Scientist: The target is the bacterial UPF0235 protein G01um101477_6, or possibly one domain of it: MILKVKAHPKSKKRMLKKISDTAVEVWVHEEPIEGRANKAIIELLSEELEIPKSLISIKSGSASKQKSFEIQGKPKMPRDLFG

The starting binder is a nanobody: EVQLVESGGGLVQPGGSLRLSCAASGVTDNSGRMGWFRQAPGKGREFVATHFAFLLLDRTNYADSVKGRFTISRDNAGNSVYLQMNSLRAEDTAVYYCLFRPLRYSVDEEKYLYWGQGTQVTVSS

Backbone model:
Amino acid sequence: MILKVKAHPKSKKRMLKKISDTAVEVWVHEEPIEGRANKAIIELLSEELEIPKSLISIKSGSASKQKSFEIQGKPKMPRDLFG
Amino acid sequence: EVQLVESGGGLVQPGGSLRLSCAASGVTDNSGRMGWFRQAPGKGREFVATHFAFLLLDRTNYADSVKGRFTISRDNAGNSVYLQMNSLRAEDTAVYYCLFRPLRYSVDEEKYLYWGQGTQVTVSS
């Protein structure tokens, strides 16, 4: 699955907002330096979607606020308690 | 505030069926994880089934003990989750709890996990 991301690095909030079925808007604290923001976006997506970070990778826009990420495969939901 | 209300529990014979419902209220965005856990007397909570919906992601999982017998689903609005329980067995006797984990970073709420009060399912001759 390809997920389009409009990124807001260096933000006071850490937040995700749905734009469409294939696009989100994301706010992270980290600066857009040396891939720090991209790593923070992957971590936020991993937490929200409950998907291992290793299945989430940037496909395009590494140095842009308009980014694309790939979510690999069809990861199963965890069988543990929530949280 | 978000509240979960379970219904549909009761007494049923082995081999019978029940459909549990869980209605969520106070929800502005029902995306995220909903599911069912159960607890038999004197035992810990046991995972039963989960459903996740966000964007084009629609994911499920089941405990091995219920696969092929139980089916989790959500209504079109996503405000309710259901557990269809077929071919019920005595070991399915438990209190069944609905859970909801909204998307953590999509709202300004501090709570990340909601539980229902539970509904009793008793499978007995």
């Amino acid at each position: 699955m390809i997920l389009k991301v409009k990124a807001h690095p260096k933000s006071k909030k850490r937040m995700l907002k749905k734009i469409s079925d294939t696009a989100v808007e994301v706010w992270v604290h980290e600066e857009p330096i040396e891939g720090r923001a991209n790593k923070a976006i992957i971590e936020l997506l991993s937490e929200e979607l409950e998907i291992p970070k290793s299945l989430i990778s940037i496909k395009s826009g590494s140095a842009s606020k308009q980014k694309s990420f790939e979510i690999q495969g069809k990861p199963k939901m965890p069988r543990d308690l929530f949280g | 505030e978000v509240q979960l209300v379970e219904s549909g529990g009761g007494l049923v014979q082995p081999g019978g069926s029940l459909r549990l419902s869980c209605a969520a209220s106070g929800v502005t965005d029902n995306s995220g994880r909903m599911g069912w856990f159960r607890q038999a007397p004197g035992k810990g909570r046991e995972f039963v089934a989960t459903h996740f919906a966000f964007l084009l992601l629609d994911r499920t999982n089941y405990a091995d003990s219920v696969k092929g017998r139980f089916t989790i689903s959500r209504d079109n609005a996503g405000n309710s989750v259901y557990l269809q329980m077929n071919s019920l067995r005595a070991e399915d006797t438990a209190v069944y709890y609905c859970l909801f984990r909204p998307l953590r970073y999509s709202v300004d709420e501090e709570k990340y996990l909601y539980w229902g009060q539970g509904t009793q399912v008793t499978v007995s001759s």

Where does it sit?

Colleague: All the structures and outcomes here are computed, and none is measured. Numbering runs sequentially along each chain, without an antibody scheme. The binder's CDR2 covers a largely hydrophobic patch including target Met1, Leu3, Val24 and Leu49. CDR3 lies against the target's acidic Glu47, Glu48 and Glu50, while CDR1 and the framework meet its tail, around Met77 to Phe82.

Scientist: Call the best design so far the parent. Would ordering F52L with R104S give me a better binder?

Colleague: No, a far worse one is predicted. In the parent, binder Phe52 rests on target Leu49 and Met77, and the backbone of binder Arg104 hydrogen-bonds to target Glu48. The mutant has no reliable placement, and either swap could be responsible.

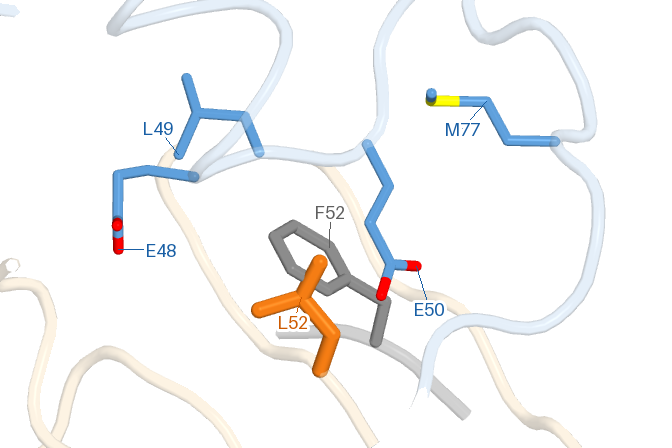
F52L near target Leu49 and Met77, with the old side chain gray, the new one orange and target residues blue. In every panel, a dashed line is a polar contact in that particular model; the text goes by what most predictions agree on, which may be fewer bonds.

Scientist: Does F52R alone improve affinity?

Colleague: No, predicted affinity drops sharply, and the complex becomes uncertain. Arginine probably fails to replace the ring against target Leu49 and Met77 because it brings a charge into a greasy contact.

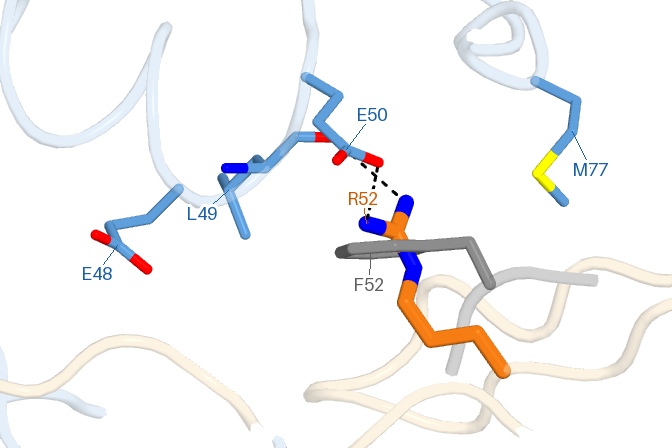
F52R beside target Leu49, Glu50 and Met77.

Scientist: How would you classify the effect of F52R, R104L and Y105G on binding?

Colleague: Greatly decreased, by prediction, with no dependable pose. Glycine removes the side chain of binder Tyr105, which lies against target Leu44, Glu47 and Glu48, a residue that also hydrogen-bonds to target Arg14 and Glu47. But F52R is damaging alone, so the other swaps can't be judged.

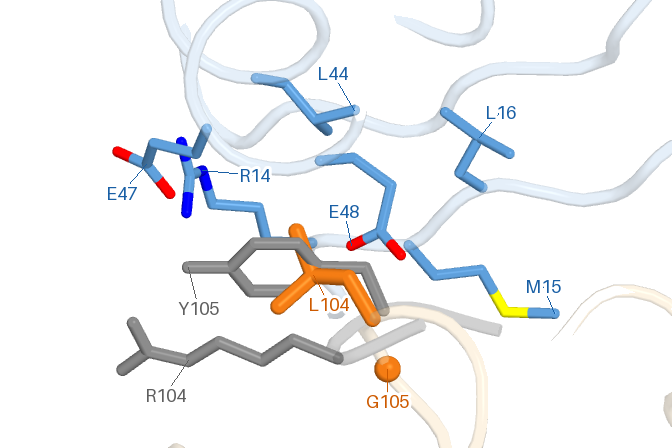
Y105G and R104L near target Arg14, Leu44, Glu47 and Glu48.

Scientist: Would L99I, L103F and S106T give me a better binder?

Colleague: No, the prediction is much worse. In CDR3, Leu99 touches target Phe82, Leu103 leans on target Glu48, and Ser106 grazes target Leu16. The swaps look mild, yet the mutant finds no convincing position, and the contacts don't explain why.

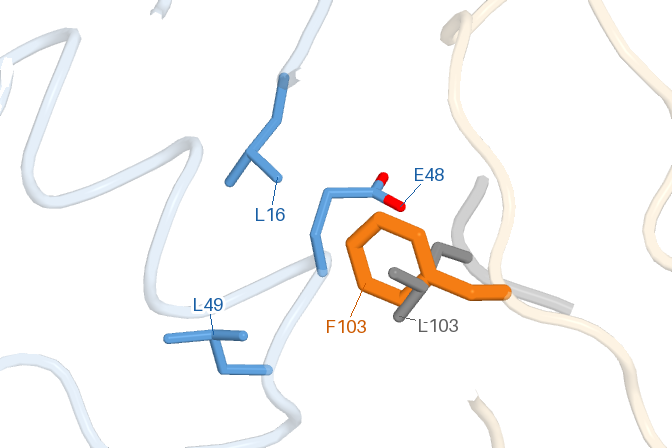
L103F beside target Leu16, Glu48 and Leu49.

Scientist: Can you tell me whether R101Y, L103G and Y105L improve affinity?

Colleague: Modelled affinity falls steeply. Binder Arg101 gives up the charge that pairs with target Glu50, position 103 loses the side chain touching target Glu48, and position 105 loses its ring and hydroxyl. Any of these might account for the uncertain pose.

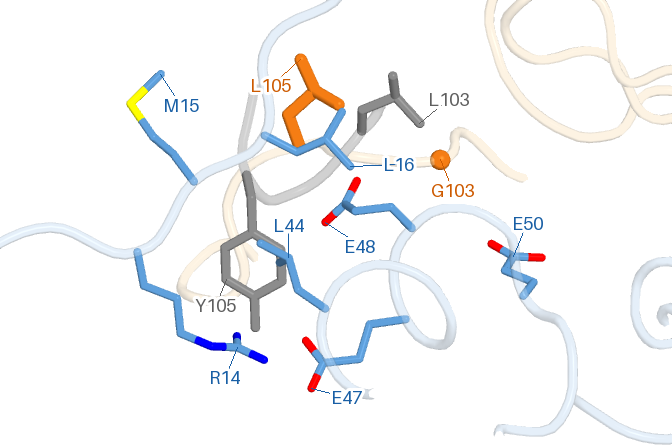
Y105L and L103G near target Arg14, Leu44, Glu47 and Glu48.

Scientist: Classify F52I, R59Y and L103K for me.

Colleague: Predicted binding is greatly decreased. The parent's Arg59 hydrogen-bonds to the target backbone at Leu49, Glu50 and Pro75, a reach tyrosine is unlikely to copy. The ring at binder position 52 goes too, and with no trustworthy pose I can't divide the blame.

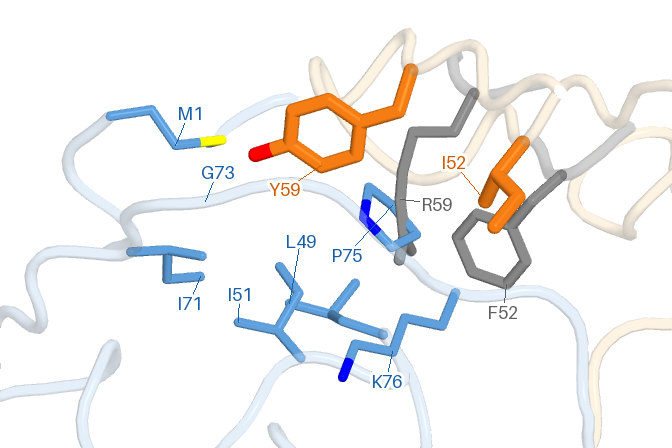
R59Y and F52I near target Leu49, Ile51 and Pro75.

Scientist: Is R104T with S106M worth ordering?

Colleague: No, it is predicted to bind far worse, without a settled pose. Binder Arg104 holds target Glu48 through its backbone, and binder Ser106 only brushes target Leu16, so the contacts offer little explanation. Branching or extra bulk may disturb the loop around binder Tyr105.

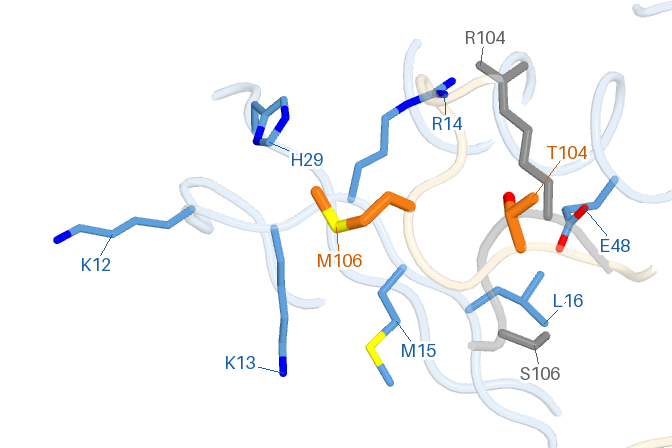
S106M and R104T laid onto the parent's pose, near target Met15, Leu16 and Glu48.

Scientist: Does R104P improve affinity?

Colleague: No, computed affinity drops heavily, and no firm pose emerges. Proline restricts the backbone and lacks an amide hydrogen, so it plausibly disrupts the binder's main-chain bond to target Glu48.

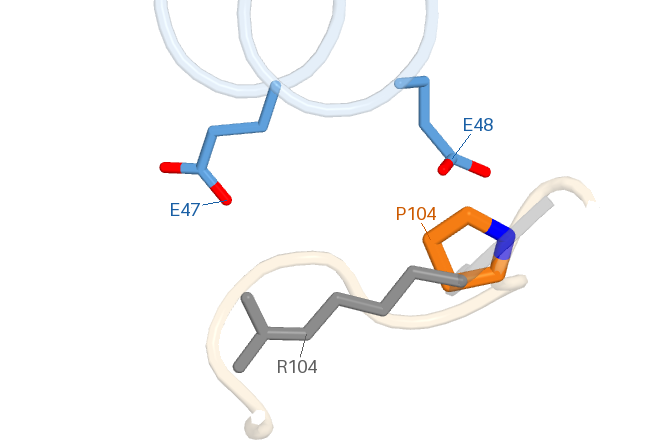
R104P laid onto the parent's pose, beside target Glu47 and Glu48.

Scientist: Is binding increased, decreased or unchanged with L57R?

Colleague: Strongly decreased, in the prediction. Binder Leu57, in CDR2, nestles against target Met1 and Leu49, whereas the arginine mutant can't be placed reliably. That suggests this nonpolar spot accommodates a charge poorly.

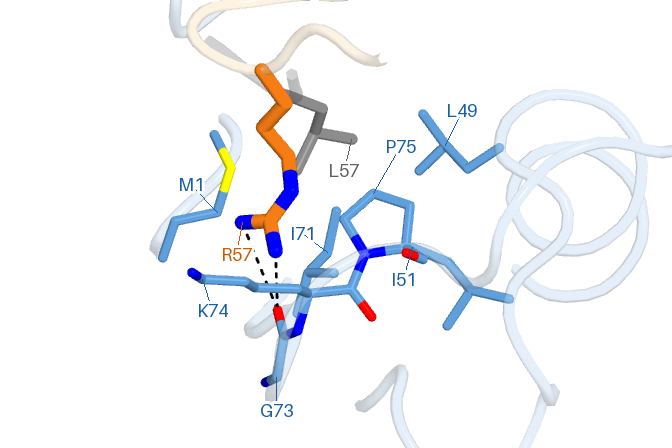
L57R among target Met1, Leu49, Ile51 and Pro75.

Scientist: Would R33N with L57S give me a better binder?

Colleague: No, expect a far worse one, with an unresolved pose. Asparagine can't keep the salt bridges from CDR1's Arg33 to target Glu50 and Asp80, and serine offers little to target Met1 and Leu49. Their separate effects are unknown.

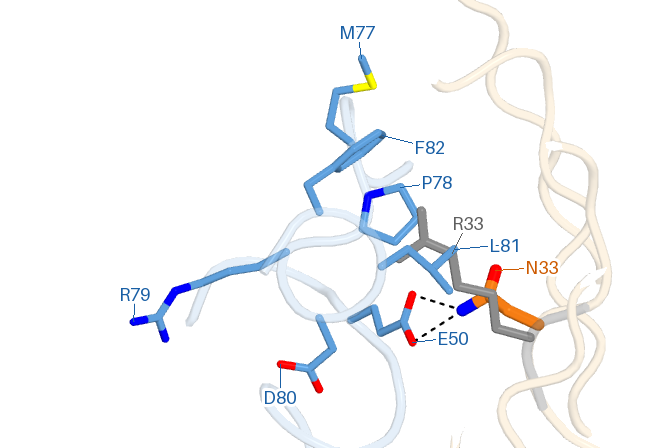
R33N near target Glu50, Met77, Pro78 and Asp80.

Scientist: And does L56Y raise affinity?

Colleague: No, predicted affinity drops. Tyrosine still lies on target Asp21 and Thr22, but the binder's backbone hydrogen bond to Asp21 disappears. Despite some new packing elsewhere, binder Leu55 leaves target Val24 and binder Arg33 leaves target Pro78. The larger ring may nudge CDR2 out of position.

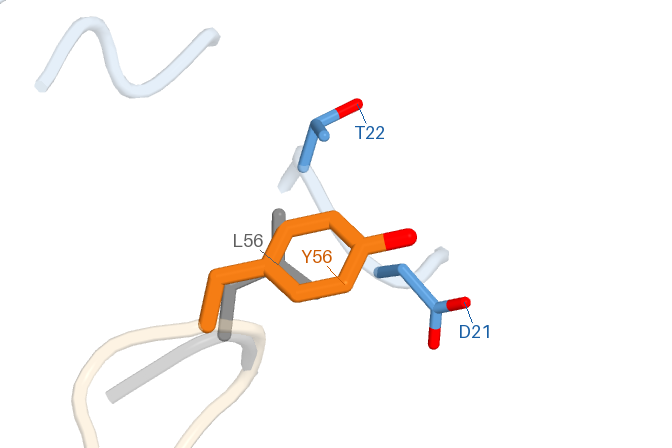
L56Y beside target Asp21 and Thr22.

Scientist: How do you classify T50D with Y105P?

Colleague: Modelled binding is sharply decreased, with no credible pose. Aspartate puts a charge where binder Thr50 touches target Met77. Proline removes the tyrosine ring and could break the backbone pairing of binder position 105 with target Leu16. Either might be enough.

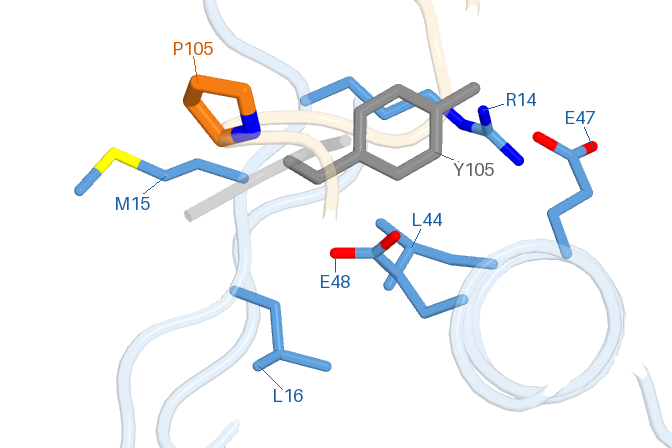
Y105P laid onto the parent's pose, near target Arg14, Leu16, Glu47 and Glu48.

Scientist: Would ordering R33W get me a better binder?

Colleague: Yes, a better binder is predicted. The salt bridges to target Glu50 and Asp80 go, and tryptophan spreads over target Pro75, Lys76, Met77, Pro78 and Leu81. The pose shifts, bringing binder Phe47 onto target Met77 and Phe82, and moving binder Phe52 from target Met77 to Pro75. A broad ring seems to suit this tail better than a charge does. This mutant becomes the parent.

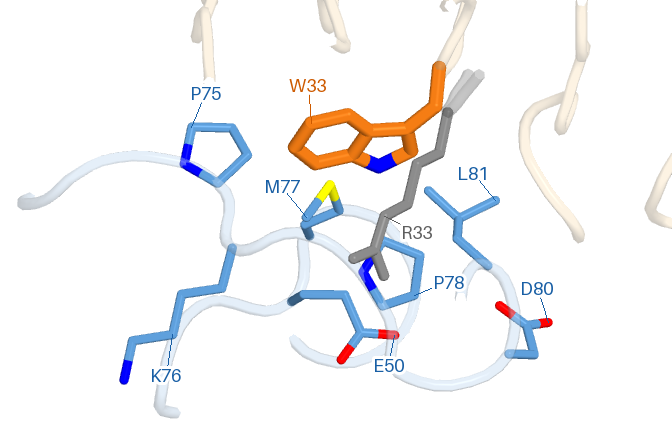
R33W near target Pro75, Met77, Pro78 and Leu81.

Scientist: Do L99Q and D108Q improve its affinity?

Colleague: Yes, predicted affinity improves. Binder Leu99 rests on target Leu81 in this parent, and glutamine instead hydrogen-bonds to that residue's backbone. Binder Asp108 grazes target Met15, while Gln108 has no lasting contact. Salt bridges also appear from binder Arg101 to target Glu48 and from binder Arg104 to target Asp80. The new bonds may help, as may shedding negative charge near an acidic surface, but neither swap is isolated. Both carry forward.

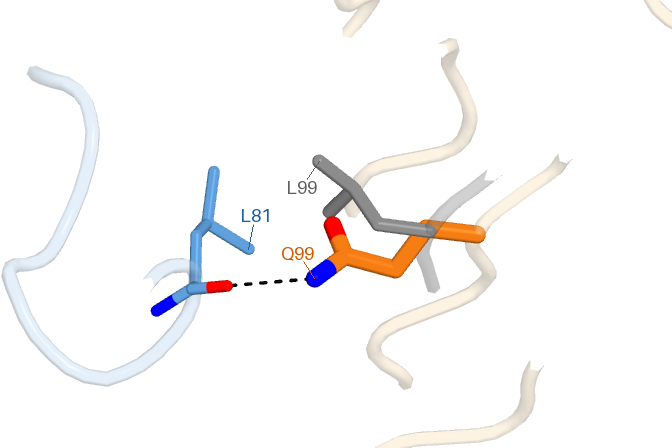
L99Q beside target Leu81.

Scientist: Classify the effect of L57F, R59L and V107L.

Colleague: Increased binding, as predicted against the updated parent. Binder Phe57 keeps target Met1 and Leu49 and adds Pro75. Binder Leu59 stays against target Lys74 and Pro75, losing arginine's hydrogen bond to the Pro75 backbone. Binder Leu107 gives up valine's contact with target Met15. Fuller hydrophobic coverage around the proline is a plausible cause, though the credit belongs to the set. All three join the parent.

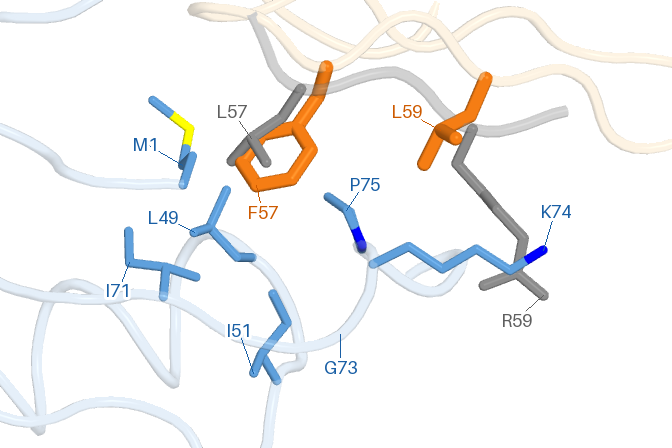
L57F and R59L near target Met1, Leu49, Lys74 and Pro75.

Scientist: Would W33R, Y105G and Q108D make a better binder?

Colleague: No, a much worse one by prediction, lacking a reliable pose. The binder loses tryptophan's packing on the target's tail and tyrosine's contacts around target Arg14, Leu44 and Glu47, while regaining a negative charge at position 108. Both ring losses probably matter, though the swaps can't be separated here.

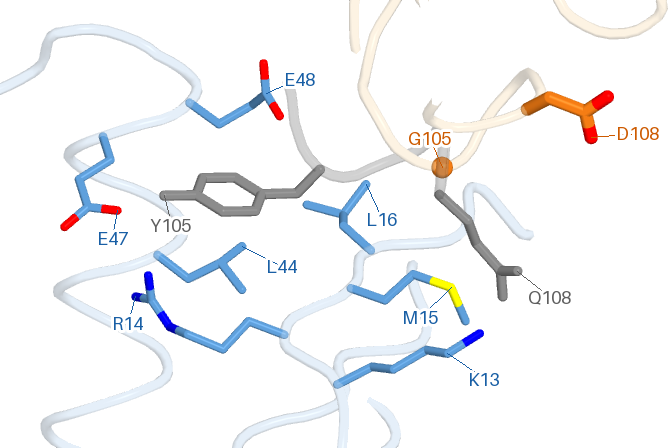
Y105G and Q108D laid onto the parent's pose, near target Arg14, Met15, Leu44 and Glu47.

Scientist: Does affinity improve with F57I and L103G?

Colleague: No, computed affinity drops. Binder Ile57 touches the same target Met1, Leu49 and Pro75, but Gly103 hardly reaches target Glu48. Binder Leu55 also moves from target Met1 and Leu3 to Lys18 and Val24. Thinner packing at either swapped position, or a looser CDR3, could explain it. The parent stays.

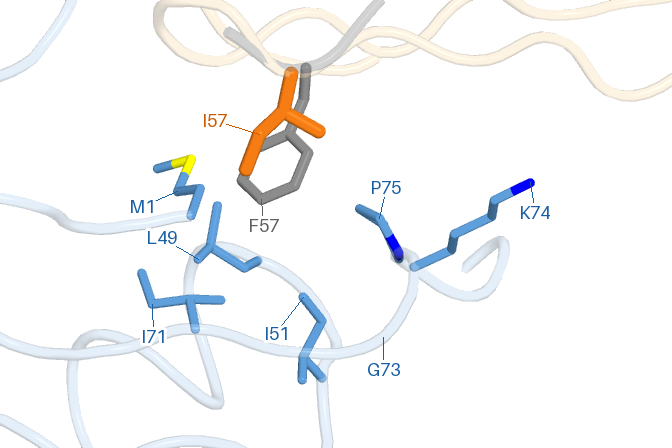
F57I among target Met1, Leu49 and Pro75.

Scientist: Which design comes out best overall?

Colleague: The one carrying R33W, L57F, R59L, L99Q, V107L and D108Q. It is predicted to bind far better than the start, with a confidently modelled interface: EVQLVESGGGLVQPGGSLRLSCAASGVTDNSGWMGWFRQAPGKGREFVATHFAFLLFDLTNYADSVKGRFTISRDNAGNSVYLQMNSLRAEDTAVYYCQFRPLRYSLQEEKYLYWGQGTQVTVSS

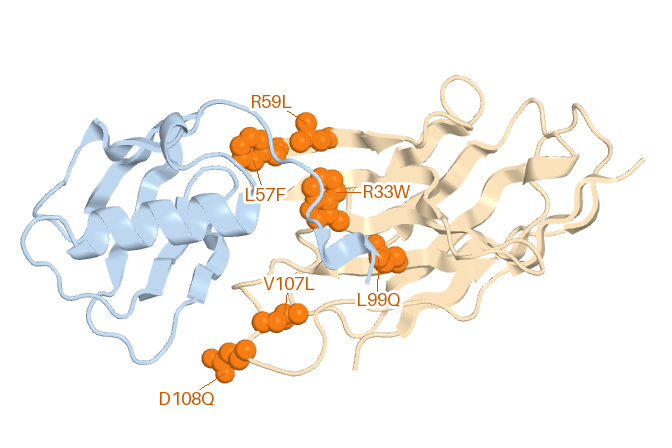
The final complex, with the target pale blue, the binder pale orange and the changed side chains as orange spheres.

Scientist: So what does this target want from a binder?

Colleague: The predictions favor broad hydrophobic packing with polar anchors alongside. Tryptophan at binder position 33 covers target Met77, Pro78 and Leu81, supported by framework Phe47. In CDR2, they favor Phe52, Phe54 and Phe57 around target Leu49, Leu59 against target Pro75, and Leu56 with its backbone bond to target Asp21.

In CDR3, the favored design has Gln99 bonding to the target's Leu81 backbone, Arg101 and Arg104 facing the acidic residues, Leu103 on target Glu48, and Tyr105 gripping target Arg14, Leu16 and Glu47. Support for positions 57, 59, 99, 103 and 105 rests partly or wholly on combined swaps.

The clearest things to avoid in the binder are arginine at 52 or 57, tyrosine at 56 and proline at 104, since each lowers predicted binding on its own.